Side-chain edits in a minibinder against the ribonuclease P protein

A tryptophan, the only one in the target, lay in a patch of hydrophobic side chains on the β-sheet of the ribonuclease P protein component from an Actinomycetota bacterium. Arginines bordered the site, and a 74-residue minibinder laid two helices across it. All structures and effects described here were computed, not measured.

Target sequence: MIGRIHERAVFARLRRDGSFVRSGPLWCSVLLDPSLSQPHVAYALGRPVGSAVSRNRLRRRLREVVRANATALEPGWYLVGADAPAVDLTFTELNQQLPVLAGRAADRNRARGTTHPGGGK

Starting binder: PINGRPLTDEEIMEIPSDEATAHNAKAAKIVEAIAKEKKGLLSEAELQELRDDLSDALFKGFLADFEKFLEANN

This is the structural model for those sequences.
Amino acid sequence: MIGRIHERAVFARLRRDGSFVRSGPLWCSVLLDPSLSQPHVAYALGRPVGSAVSRNRLRRRLREVVRANATALEPGWYLVGADAPAVDLTFTELNQQLPVLAGRAADRNRARGTTHPGGGK
Amino acid sequence: PINGRPLTDEEIMEIPSDEATAHNAKAAKIVEAIAKEKKGLLSEAELQELRDDLSDALFKGFLADFEKFLEANN
């Protein structure tokens, strides 16, 4: 299942410790958290992305992609966003791009936890 | 309480300023321009790592809007 982000402190944690990647008009910031039982996702689609109708439609479609790929997402905090061209992507294109993007962000975040710069002296 | 009331999905969607959202979108063009300058000097794997490193650094400013909103509404 997919949780939501409700807590304000999570965004400070994402800024401090999260990892961000971009692919085309989609982006994702991820902070892995093994204390969670599931991924928790929020969607950041500001006004420059499009009209409220377009942004709500895109959010709904992104949520559908996340739900369809839930078993591939590690437990953690995921902030998913987009630039304006994303409103023109088809569901098939979103479903092809978003899980790969989220996986790359998670891989980079995992590497931060295991490969500390000071640890390798 | 330390944290404010729970945020809705709609509230989160609207938190980033218009300027921060537009700047984040422009960051992709900046990242690609830098990667293009390094083409021929770096492998494709190194270029992708550079893109990811630059994107991550530029994105931290975008998240500052969330923190400013949270401070203003505590």
């Amino acid at each position: 299942m997919i949780g939501r982000i409700h807590e304000r402190a999570v965004f400070a944690r994402l800024r401090r410790d999260g990892s961000f990647v971009r692919s085309g008009p989609l982006w994702c910031s991820v902070l892995l958290d093994p204390s969670l039982s599931q991924p928790h996702v929020a969607y950041a689609l500001g006004r420059p992305v499009g009209s409220a109708v377009s942004r709500n439609r895109l959010r709904r479609r992104l949520r559908e992609v996340v739900r369809a790929n839930a078993t591939a997402l590690e437990p953690g905090w995921y902030l998913v966003g987009a630039d304006a061209p994303a409103v023109d992507l088809t569901f098939t294109e979103l479903n092809q791009q978003l899980p790969v993007l989220a996986g790359r962000a998670a891989d980079r975040n995992r590497a931060r936890g295991t490969t500390h710069p000071g640890g390798g002296k | 309480p330390i944290n404010g009331r729970p945020l809705t999905d709609e509230e989160i969607m609207e938190i980033p300023s218009d300027e921060a959202t537009a700047h984040n979108a422009k960051a992709a063009k900046i990242v690609e321009a830098i990667a293009k300058e390094k083409k021929g000097l770096l492998s494709e794997a190194e270029l992708q790592e550079l893109r990811d490193d630059l994107s991550d650094a530029l994105f931290k400013g975008f998240l500052a809007d969330f923190e400013k909103f949270l401070e203003a509404n505590n």

Each variant was made from, and compared with, the best design so far, called the template.

1. D52W/K60E changed two charges on binder helix 2. D52 had formed salt bridges with target R104 and R108, while K60 had hydrogen-bonded through its backbone to target R15 and sat near the like-charged R112. Predicted binding was greatly reduced, and the binder could not be placed with confidence. Losing the salt bridges was a plausible cause, but the two edits could not be separated.

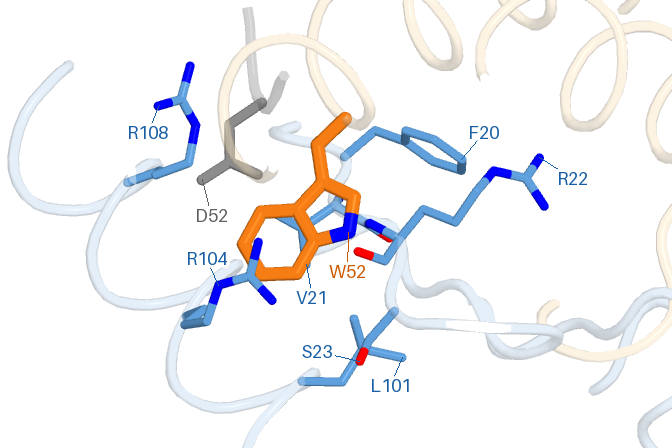
D52W overlaid on the template's pose, with the old side chain gray, the new one orange, and target residues including V21, R104 and R108 blue. The close-ups each come from a single predicted structure, whose polar contacts are dashed; the text counts only contacts that most of the models share.

2. E32D shortened an acidic side chain on helix 1 that had no lasting contact with the target. The edit was computed to be favorable and entered the template. D32 formed a salt bridge with target R22, suggesting that the shorter chain positioned its charge better. The binder also shifted: its S17 met target A44, its D18 bonded to the backbone of target R47, and its L7 lost hydrogen bonds to target H6.

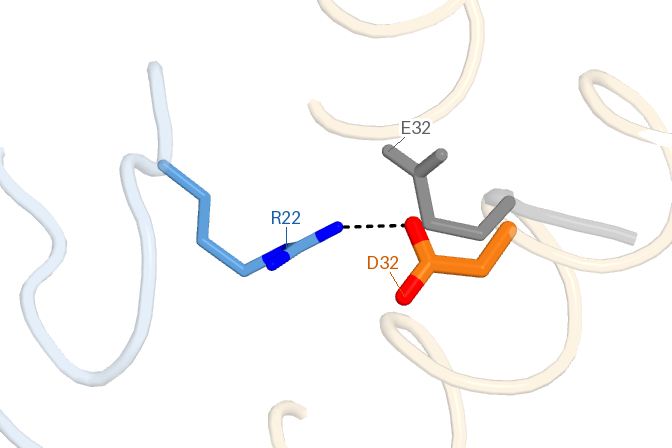
E32D beside target R22.

3. E67L put a hydrophobic residue on helix 2, where the glutamate had only grazed target R15. Predicted affinity fell sharply, and the edit was set aside. No reliable binding arrangement emerged, which the loss of so marginal a contact did not explain.

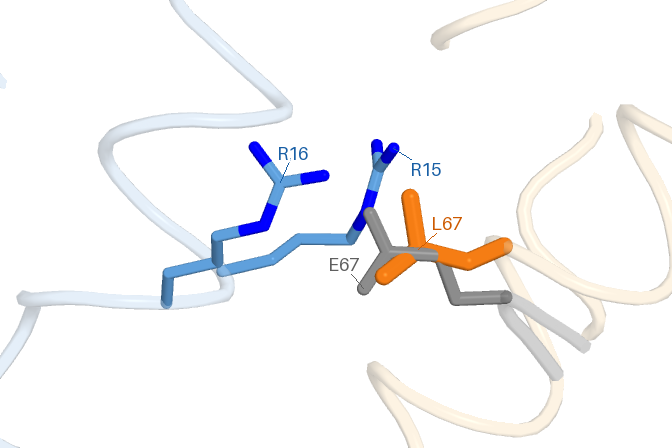
E67L overlaid on the template's pose, near target R15 and R16.

4. I12V trimmed a helix 1 side chain that had rested against target H6 and F11. Predicted binding was essentially unchanged, so the template stayed. Valine kept both partners and also touched target E7, so the extra carbon of isoleucine appeared dispensable.

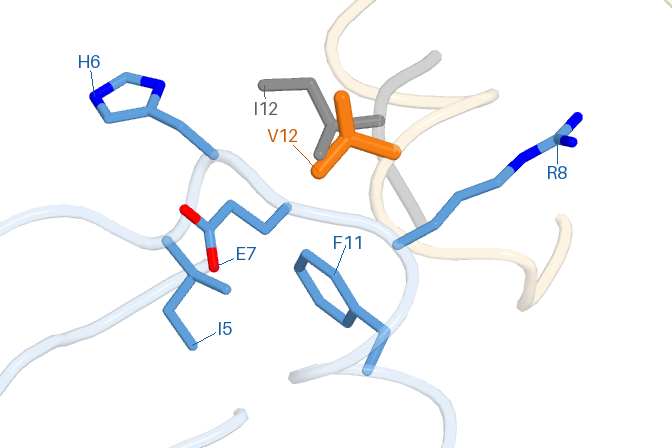
I12V among target H6, E7, R8 and F11.

5. N24M replaced a small amide on helix 1 that had lain against target F20 and W27. This variant was a poorer predicted binder. Methionine reached the same rings, while binder I12 lost touch with target H6. The local contacts gave no clear reason, but aromatic neighbors evidently did not guarantee a gain from a more hydrophobic residue.

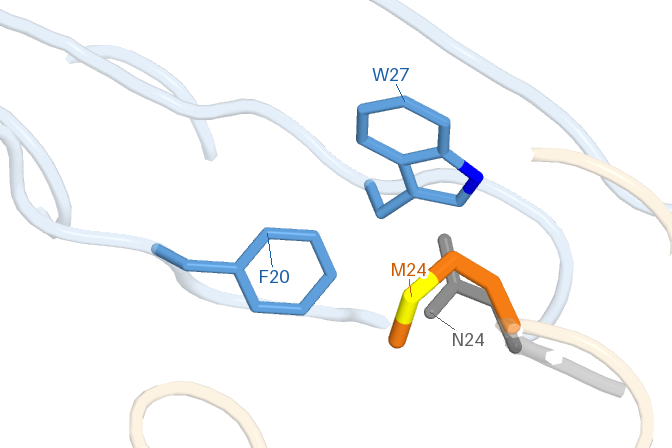
N24M with target F20 and W27.

6. M13F introduced a ring where a flexible methionine had contacted target F11 and L79. Predicted affinity held about level, and the template kept methionine. The phenylalanine found no consistent partner, suggesting that the methionine's contacts contributed little in this template.

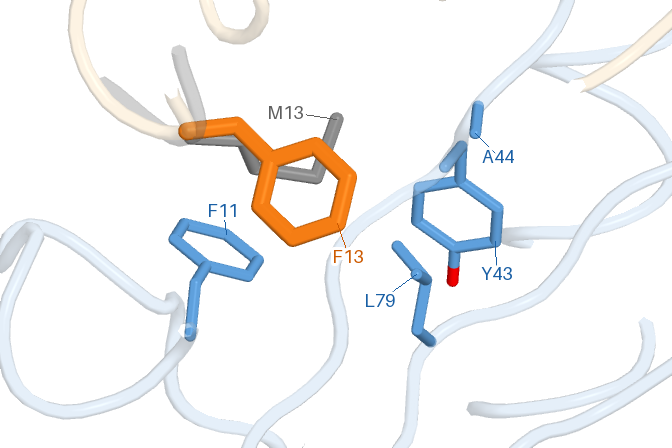
M13F near target F11, Y43, A44 and L79.

7. I12Q/N24I made one helix 1 position polar and another hydrophobic. I12 had touched target H6 and F11, and N24 target F20 and W27. The pair was computed to be unfavorable. Q12 made no lasting contact, I24 kept both aromatic partners, and binder I15 met target F11. Either lost packing at position 12 or the removal of asparagine could have been responsible.

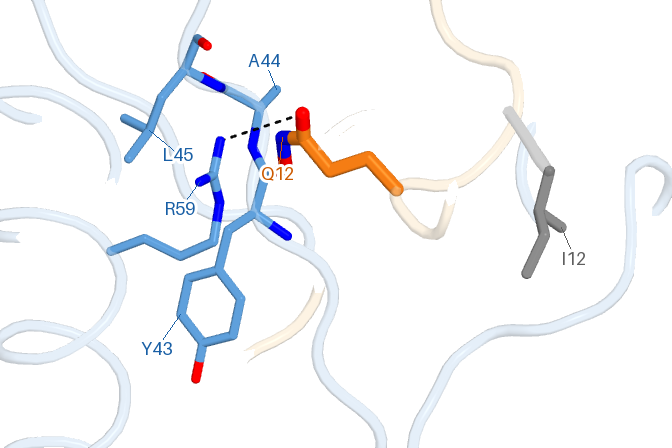
I12Q, with the template overlaid on the variant's pose, near target Y43, A44, L45 and R59.

8. N24R/K60R placed an arginine on each helix. N24 had leaned on target F20 and W27, and K60 had hydrogen-bonded to the backbone of target G18. Predicted binding was reduced. In a shifted pose, binder R24 kept target W27 and traded F20 for a salt bridge with D83. Binder R60 bonded to the backbone of target R15 and G18, still near R112. The contacts that binder S17 and D18 had gained in variant 2 disappeared, which may have outweighed the new bonds.

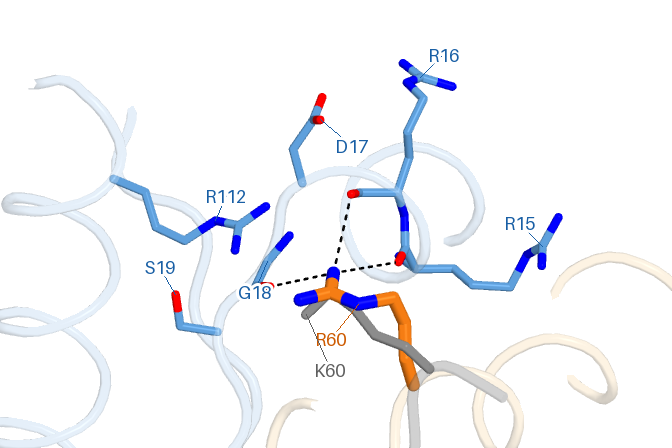
K60R with target R15, G18 and R112.

9. K60Y exchanged the lysine, bonded to the backbone of target G18 and close to R112, for a neutral aromatic residue. The edit was predicted to destabilize the complex severely, and the binder's position became uncertain. Any relief of charge repulsion was apparently insufficient, perhaps because a rigid ring fitted poorly where the slender lysine had reached the backbone.

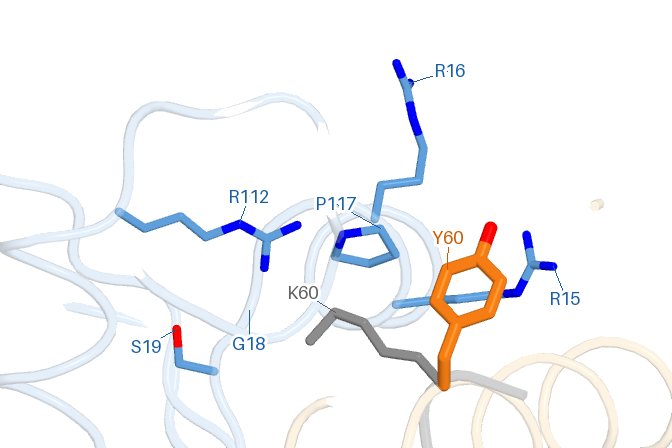
K60Y near target R15, G18, S19 and R112.

10. K36E/E67L reversed a charge on helix 1 and revisited the leucine on helix 2. K36 had no regular target partner, and E67 had just brushed target R15. Predicted affinity rose greatly, and both edits were carried forward. L67 nestled against target F11, A12 and R15, while E36 made no lasting contact. Binder T8, D9 and E10 gained contacts with target R59, R4 and Y43, respectively. Because E67L alone had been strongly unfavorable on the same template, its packing could not be the whole explanation. K36E, never tried alone, may have supplied long-range attraction to the basic target that let the leucine settle.

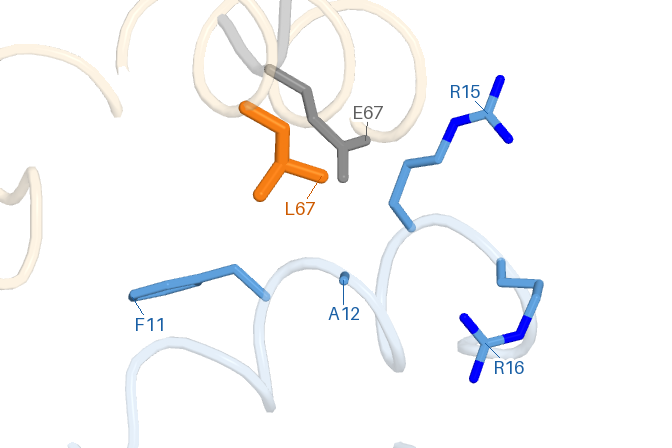
E67L with target F11, A12, R15 and R16.

11. K38Y replaced another helix 1 lysine that lacked a steady target partner. The result was a far poorer predicted binder. Tyrosine did not engage the target either, and binder T8 and E10 lost their contacts with target R59 and Y43. The effect was presumably indirect, as nothing at position 38 accounted for it.

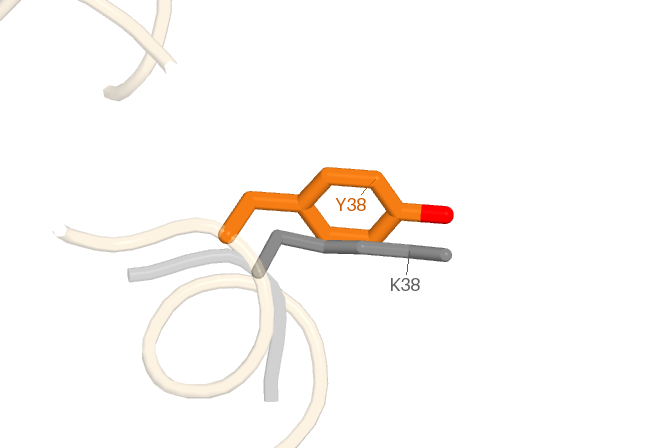
K38Y, with no target residue near enough to be drawn.

12. D52I/F59S altered two interface residues on helix 2. D52 had paired with target R104 and R108, and F59 had packed against target F20, W27 and S29. Together the edits were computed to be highly unfavorable, leaving no dependable pose. Isoleucine could not form salt bridges and serine could not cover an aromatic patch, so either loss might have sufficed.

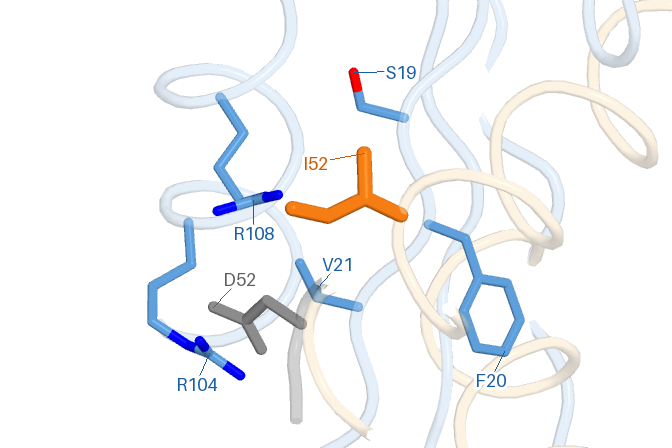
D52I overlaid on the template's pose, near target V21, R104 and R108.

13. F59I changed only the ring that had rested on target F20, W27 and S29. Predicted binding was drastically reduced, and the complex could not be modelled confidently. Hydrophobicity alone therefore seemed inadequate: this part of the sheet probably needed a broad, flat ring, which a β-branched side chain could not mimic.

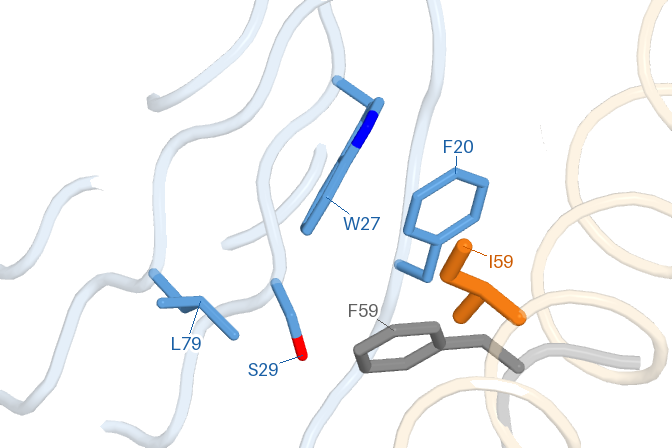
F59I with target F20, W27, S29 and L79.

14. P16L replaced a proline within helix 1 that had touched target F11. Predicted binding was improved, and the edit joined the template. Leucine reached target L79 as well as F11. Binder M13 settled against target A42 and A44, and binder S17 formed a backbone hydrogen bond with target G46, although binder T8 and D9 lost contacts. Leucine likely filled the hydrophobic surface better, and restoring the backbone NH that proline lacks may have steadied the helix.

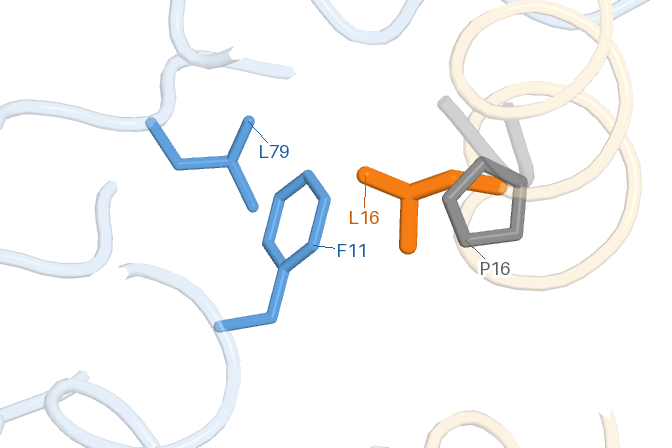
P16L beside target F11 and L79.

15. K60Q neutralized the lysine that had lain along target R15 and bonded to the backbone of G18, near R112. Predicted affinity fell. Glutamine kept both contacts without the charge repulsion, but binder M13 lost target A42 and A44, and binder L16 lost target L79. Those distant losses may have outweighed new contacts made by binder D9 and T21.

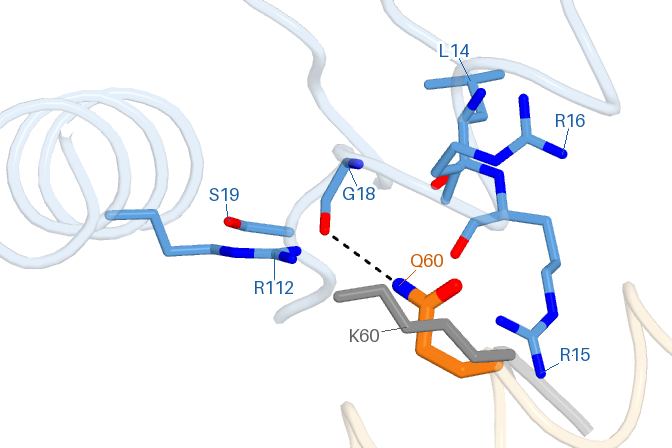
K60Q among target L14, R15, G18 and R112.

16. L63H put a polar ring on helix 2, where leucine had packed against target L14 and R15. It was predicted to destabilize the complex. Histidine kept both neighbors, but binder S17 lost its bond to target G46, and binder K60 its packing against target R15. Leucine probably matched this nonpolar contact better.

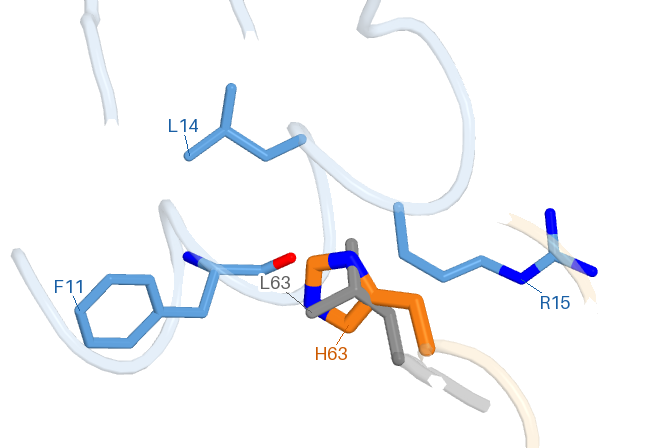
L63H with target F11, L14 and R15.

The best design overall was variant 14, which carried P16L/E32D/K36E/E67L. It was a far better predicted binder than the start, and its interface was modelled with confidence.

Final binder: PINGRPLTDEEIMEILSDEATAHNAKAAKIVDAIAEEKKGLLSEAELQELRDDLSDALFKGFLADFLKFLEANN

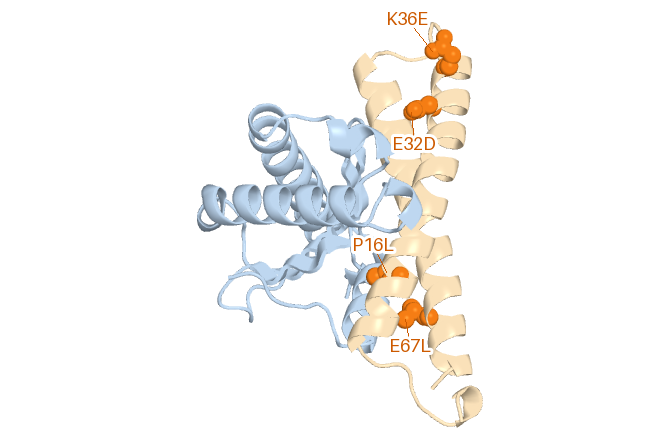
The whole final complex, with the target pale blue, the binder pale orange, and side chains that differ from the start as orange spheres.

The predictions favored a binder with a hydrophobic center and acidic edges. At the center, they favored an aromatic ring at binder position 59 against target F20 and W27, and leucines at 16 and 63 against target F11, L79 and L14. Leucine at 67 was favored only alongside glutamate at 36. At the edges, aspartate at 32 suited target R22. Binder D18 paired with target R47, and binder E49, D52 and D53 with the target's R104/R108 patch, although none of these was edited alone.

Binder position 12 tolerated valine and position 13 phenylalanine, without gain. The predictions favored keeping the binder's N24, K38 and K60, even though K38 had no steady partner and K60 sat near a like charge. They disfavored removing the ring at 59, placing a polar ring at 63, and putting tyrosine in place of either lysine.